The target is homoserine dehydrogenase, an enzyme of amino acid biosynthesis. The binding site is a mostly helical surface with adjoining loops, where charged side chains surround an exposed tryptophan.

Target sequence: MKTLKLLLLGFGNAAQAFADLLIDKETEIADQFGYEVSVVGIVTKSRGCLVNQQGIDLKKALGDVWTKGKFDNGQKGFTQITSMEAAKGLEYDVLVELTALDIFTGQPAIDHIKTAFSRGKHVITANKGPVAWAFRELKEMAQEQGSLFFYETTVMDGTPVFNLVRETLKLCRVTEVEGILNSTTNFILEELAKGKEYDSVIAEGKCRGFIEADPSIDIDGWDAAAKVAALLNVLMDAGITPGEIDRTGIGGITKEQIREARARNNVIKLICRGTIENGKVVGSVKPVEVPITSLPATIDGTSSYVSITTDLMGKVSIVEHAPEIEQTGYGILIDLINLIDCL

Starting minibinder, 93 residues: GKKRVVVLKRAGHPPVIFVSDDDDDYEDAEEALEDFFENYGRFTVMVAEVDEDDDDEDIKSVEMFRFRNRGGEPFSEEDREEAREAVRELRER

Folding the sequences together gives this model.
């Protein structure tokens, strides 16, 4: 039985779901993969920080957060430490980067990951920022150090996209990527197509938790741009940033355009696409009319899809139906299991 | 003294919390539990002991009961009874 030590940077919804799964699956992980997983640090901005080289009591950590929103300050291991101090100084094997996304810079997550790699540590991240803004550099640092780098949950929650390609589509060259990758705009477009008023759709989406207080990064297409940049960087070695994506949001879509699309037996979807043009990988996010009989037209509500076109397997498509945060928690867990398989 | 707390937790959502020293909370917890089984495919029932001797509430112990249906199938009566037993034990303390 070997012990694998984790440092968690962040303890938001995805991290809590992951921690809950670690508790639930502890025996299976030990029995099937030969490892005891020990969380030795949890660093948060507002909930406090825990450090215990003998392992943090995850049940207590979750209980503290669920009952009072923060860690008990009287418990063993309660401390004040920054994410960077922890990444630089703690004894861990895997840094799990779960901090809040800065959609326009990818920081400070990029620096946290670089710090872990500079120490020869492995990294798992749910933060799409590093993959969207700095993937080629981070991949090179990982390779130079012999470090493992996993990021499945950065685009489609726990849906196997990156892991599927790496493990099952070996020797394939990816030549095109297409998808609906932003659940907020897909929900909005679907409801507008039903004839609902924009303000009513926004109010309903906020009530149901599908739309944030300031939805501009979704509506303007920035979230989708970051996701397609991540896909192109990983799958096609694009070396591209979200700012280089040809991006048009949904804010200009009118009821008349939706009605006209319907008259043509089409529906409007926000389509992310990556292709090769003149030997260069290019990406776009655009509202596009698609036939009602097509795969994109079948993607409803908060669901998503990605299609990957390859030279040896043709087009392979993956649909994720109505995900919840638990799938993101699982995606972090399966990245950890796949990491263990490489040790 | 010591109190018991029951939390109904759906990942990504605020917890729903009930406390043992309020008889109305026991009945409300059972009603909330039925609503959770009817409306959600996954959630956790946490039972915690809390020490209130200090200014801060201190959790002394935690038990967790996890409920997951299988791809949209209704929860079994065994699942429902396990959750009800967890809530009722809170009342006896």

The binder's strands lie against the target's Trp66, a binder loop meets the target's Glu324 and Glu326, and the fourth strand runs past the target's Asp20 and Asp24. Every structure and outcome here is computed, with no affinity measurement behind it. Each design mutates the running best, initially the starting binder.

## Design 1

V5I, R10Q and V62L together would impair recognition of the target. True?

Prediction: Not true; recognition stays about steady. The binder's loop loses its salt bridge to the target's Glu324, apparently at little net cost. In the strands, binder Ile5 still only grazes target Thr67, and binder Leu62 rests against target Lys59 as valine does. The starting binder remains the running best.

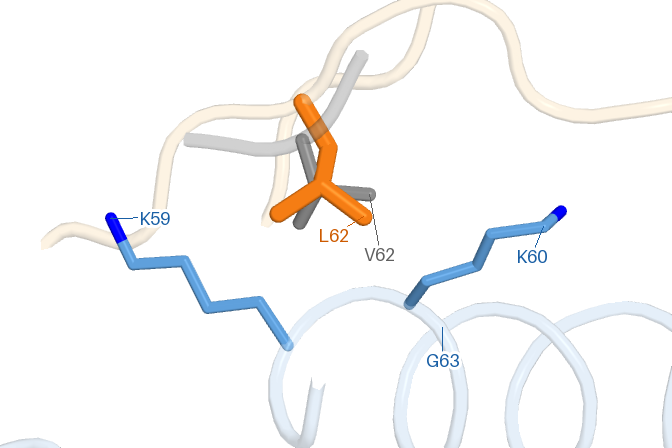
V62L near the target's Lys59, Lys60 and Gly63, with the old side chain gray, the new one orange and target residues blue. Only one of the repeated predictions is pictured each time, with dashes for its possible hydrogen bonds; the description keeps to bonds found in a majority of the models.

## Design 2

What happens to binding in the R10K variant?

Prediction: It likely goes up. Arginine at this loop position pairs with the target's Glu324 alone, whereas lysine pairs with both Glu324 and Glu326. The charge is unchanged, so the gain probably comes from how lysine places it between the carboxylates. R10K is carried forward.

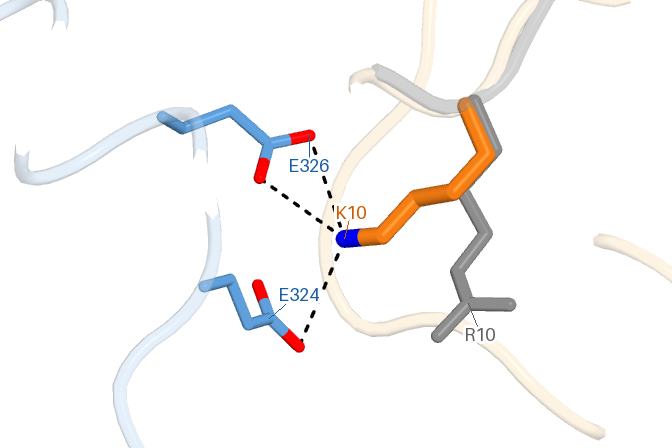
R10K beside the target's Glu324 and Glu326.

## Design 3

Is there any binding benefit from K9D with R42E?

Prediction: None. The pair is a severe liability. In the running best, the strand residues Lys9 and Arg42 lie against the target's Trp66 and Glu326, respectively. The variant has no reliable pose, so its contacts are unknown. Two new acids may be repelled by this acidic region, but neither can be blamed alone. Both are dropped.

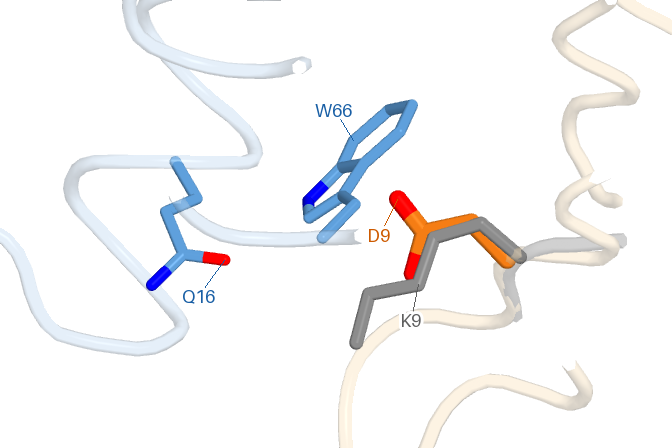
K9D near the target's Gln16 and Trp66, with the variant laid onto the earlier design's pose.

## Design 4

What happens to affinity when D58N is introduced into the binder?

Prediction: Affinity holds roughly steady. Asp58, on the binder's fourth strand, pairs with the target's Lys60 but sits near its Asp72. Neutral asparagine only brushes target Lys68 and Asp72, so losing an attraction and a repulsion may even out. The running best is unchanged.

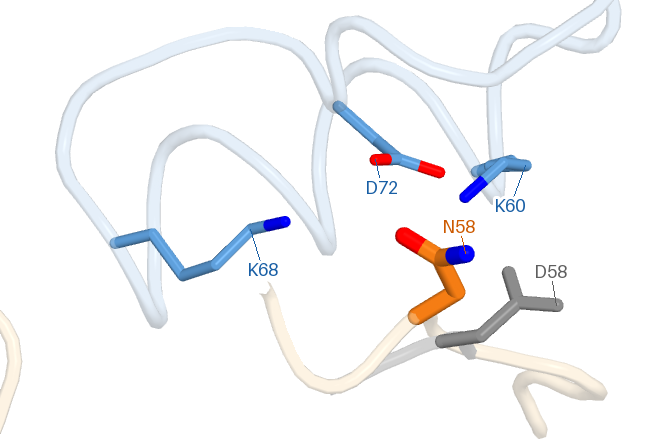
D58N with the target's Lys60, Lys68 and Asp72.

## Design 5

E57D with R66H would impair recognition. True?

Prediction: Not true; recognition would improve. Both mutations lie on the fourth strand. Binder Asp57 preserves a backbone hydrogen bond to target Lys68. Binder His66 trades arginine's salt bridges to target Asp20 and Asp24 for a hydrogen bond to Asp20, still leaning on Asp24.

Elsewhere, the binder's Val7, Lys10 and Met64 gain packing against the target's Trp66, Glu326 and Ile23, respectively. A closer overall fit may explain the gain, and both mutations are kept.

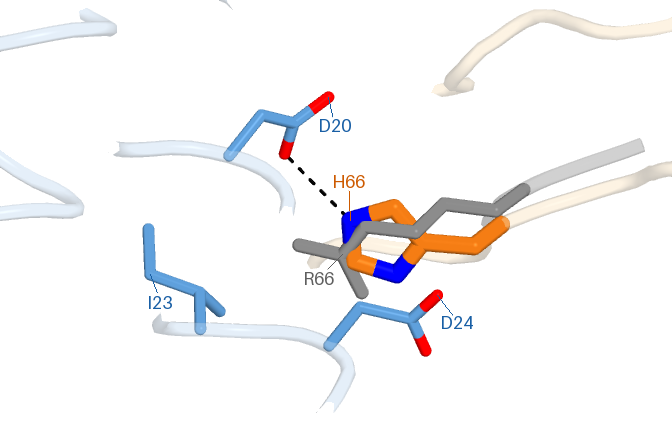
R66H beside the target's Asp20, Ile23 and Asp24.

## Design 6

What happens to binding in the variant with R42I, D57I and R68K?

Prediction: It likely stays put. Binder Ile42 still rests on target Glu326, and binder Ile57 keeps the backbone hydrogen bond, so neither contact seems to need a charge. Binder Lys68 loses arginine's salt bridge to target Asp24 while staying near target Lys25, and binder Met64 leaves target Ile23. These losses appear tolerable, but nothing is carried forward.

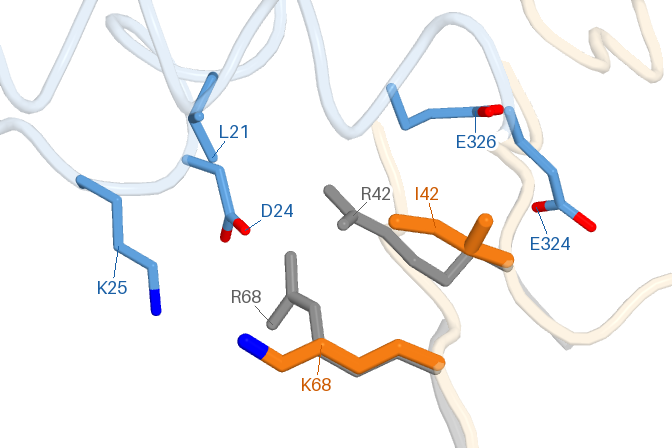
R68K and R42I with the target's Leu21, Asp24, Lys25, Glu324 and Glu326.

## Design 7

Does A11R bring any binding benefit?

Prediction: None. It is a major liability. The loop's Ala11 touches the target's Glu326 and makes a backbone hydrogen bond to it. Arginine also reaches the target's Ala17, Asp20 and Leu21, forming a salt bridge with Asp20. However, the backbone bond disappears, as does binder Arg42's packing on Glu326.

Fitting a large charged group into this partly nonpolar spot may displace the loop, at a cost that extra contacts cannot repay. The mutation is dropped.

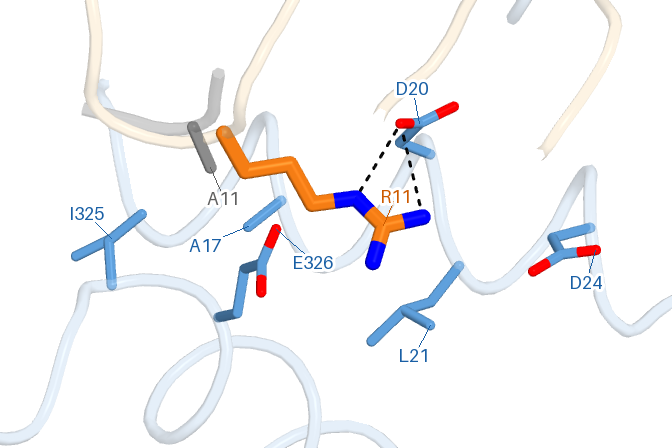
A11R among the target's Ala17, Asp20, Leu21, Asp24, Ile325 and Glu326.

## Design 8

What happens to affinity when V5R and V62L are introduced?

Prediction: Affinity falls. Binder Arg5 hardly reaches target Thr67, and binder Leu62 still lies on target Lys59, so the local contacts explain little. Farther away, binder Ala11 loses its backbone hydrogen bond to target Glu326, perhaps reflecting a shifted pose. Neither mutation is kept.

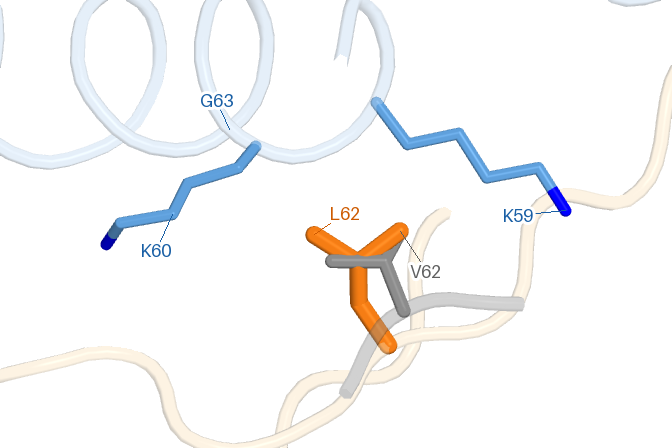
V62L near the target's Lys59, Lys60 and Gly63.

## Design 9

K60E would impair recognition. True?

Prediction: Not true; recognition is essentially unchanged. Neither lysine nor glutamate at this fourth-strand position makes lasting contact with the target, which probably makes the charge reversal harmless. Binder Met64 again leaves target Ile23 without evident cost. The running best stands.

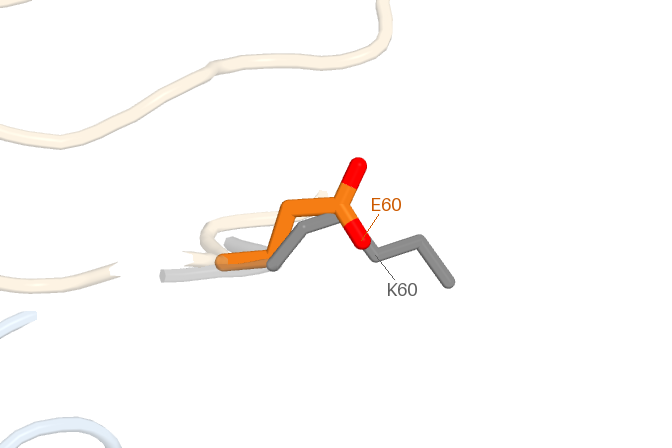
K60E, with no target residue close enough to be drawn.

## Design 10

What happens to binding in the variant with K10R and H66R?

Prediction: It likely goes down. Binder Arg10 only skims target Glu324, giving up both of lysine's salt bridges, although binder Arg66 forms one with target Asp20. The binder also loses Val7's packing on target Trp66, Met64's on target Ile23, and Ala11's backbone bond to target Glu326. The decline fits the earlier preference for lysine, though either reversal may contribute. Both are dropped.

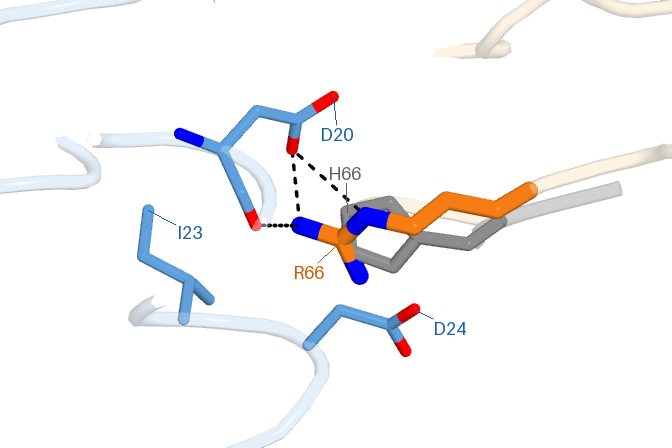
H66R beside the target's Asp20, Ile23 and Asp24.

## Design 11

Is there any binding benefit from A11M, V19S and D58H?

Prediction: Yes, a predicted benefit. Binder Met11 nestles against the target's Ala17, Asp20, Trp66 and Glu326 while preserving the backbone hydrogen bond. Unlike arginine, this flexible, uncharged side chain seems to fill the space without disturbing the loop.

Binder His58 gives up the salt bridge to target Lys60 but replaces repulsion from target Asp72 with a hydrogen bond. Binder position 19, on the second strand, has no lasting target contact either way. The individual contributions are unresolved, and all three join the running best.

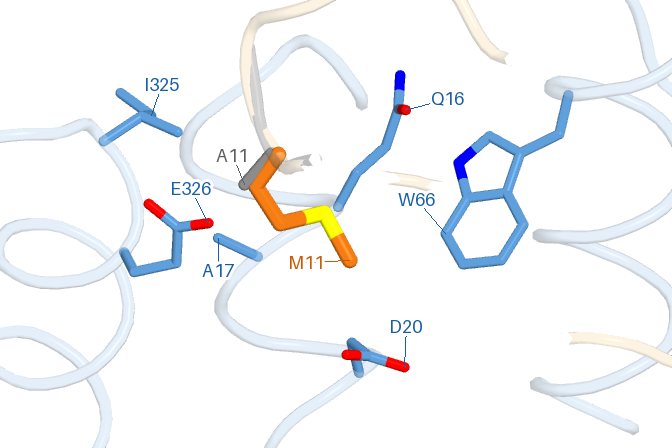
A11M among the target's Gln16, Ala17, Asp20, Trp66, Ile325 and Glu326.

## Design 12

What happens to affinity when K10M, H66L and R68S are introduced?

Prediction: Affinity falls sharply. Binder Met10 touches the target's Glu324 and Glu326 but cannot form salt bridges. Binder Leu66 rests on target Asp24 but cannot hydrogen-bond to Asp20, and binder Ser68 loses steady contact altogether. Stripping partners from so many target carboxylates plausibly outweighs binder Met11's new contact with target Gln16. None is retained.

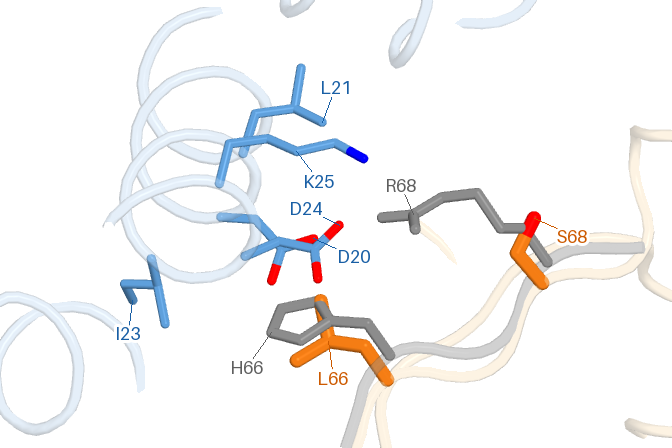
H66L and R68S with the target's Asp20, Leu21, Ile23, Asp24 and Lys25.

## Design 13

K10R, R42L and I59K together would impair recognition. True?

Prediction: True, recognition would be greatly impaired. Binder Arg10 again forfeits both salt bridges, while binder Leu42 keeps touching target Glu326. Binder Lys59 loses isoleucine's packing on target Gly63 and backbone bond to target Lys60, and brings positive charge near target Lys68.

That same target lysine loses its bonds to binder Asp56 and Asp57. Despite new contacts elsewhere, including binder Arg68 with target Asp20, both the loop and the fourth strand seem less well anchored. The running best stays.

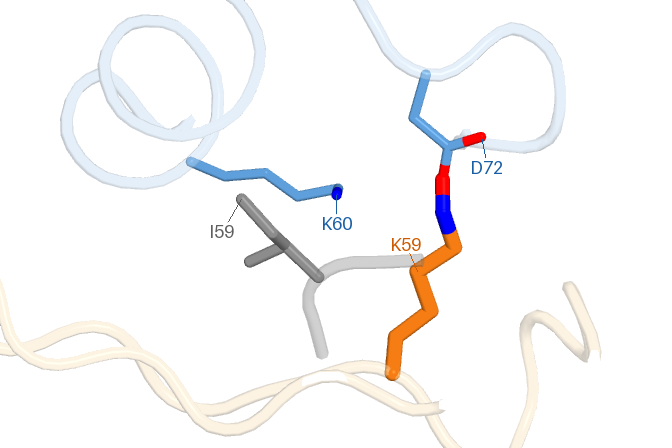
I59K with the target's Lys60 and Asp72, the old binder laid onto the new pose.

## Design 14

What happens to binding in the variant with M46V and I59T?

Prediction: It likely goes down. On the third strand, the shorter Val46 still touches target Trp66 but no longer reaches target Gly63. Binder Thr59 keeps its backbone bond and adds a hydrogen bond to target Asp64, yet also leaves Gly63. Binder Val7 slips off target Trp66, while binder His58 gains packing on target Asp72. The lost nonpolar cover probably outweighs the gains, and both mutations are dropped.

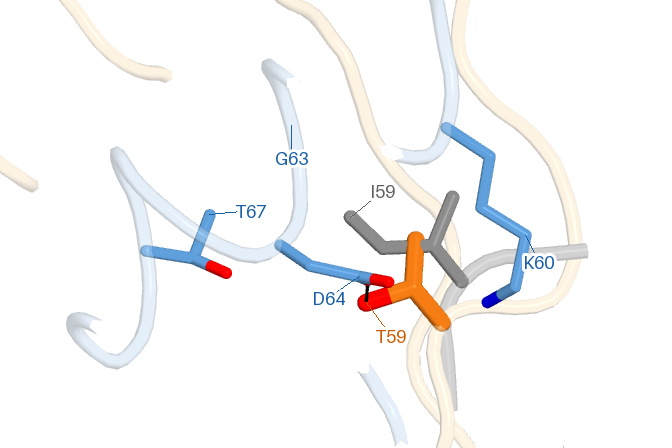
I59T near the target's Lys60, Gly63, Asp64 and Thr67.

## What the target wants

The overall best is design 11, carrying R10K, A11M, V19S, E57D, D58H and R66H. It is predicted to bind far better than the starting binder, with a confidently modelled interface.

Final sequence: GKKRVVVLKKMGHPPVIFSSDDDDDYEDAEEALEDFFENYGRFTVMVAEVDEDDDDDHIKSVEMFHFRNRGGEPFSEEDREEAREAVRELRER

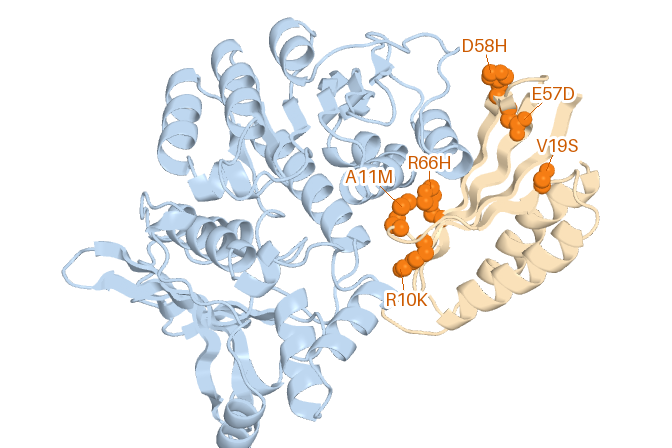
The final complex, with the target pale blue, the binder pale orange and side chains that differ from the start as orange spheres.

The predictions favor packing around the target's Trp66, supplied by binder Val7, Lys9, Met11, Pro15, Thr44, Met46 and Met64. They also favor sizeable nonpolar side chains at binder positions 46 and 59 to cover target Gly63.

Around this core, the target's acids appear to want well-placed partners. Binder Lys10, the one improvement tested alone, bridges target Glu324 and Glu326. Binder His66 and His58 hydrogen-bond to target Asp20 and Asp72, respectively, though each arrives with other mutations. Backbone bonds from binder positions 11, 57 and 59 complete the arrangement.

In the binder, the predictions argue against arginine at 10 or 11, acids at 9 and 42 together, and removing the polar groups at 10, 66 and 68 at once. Combinations that put lysine or threonine at 59 also fare poorly. An added salt bridge seems worthwhile only if the surrounding packing and backbone bonds survive.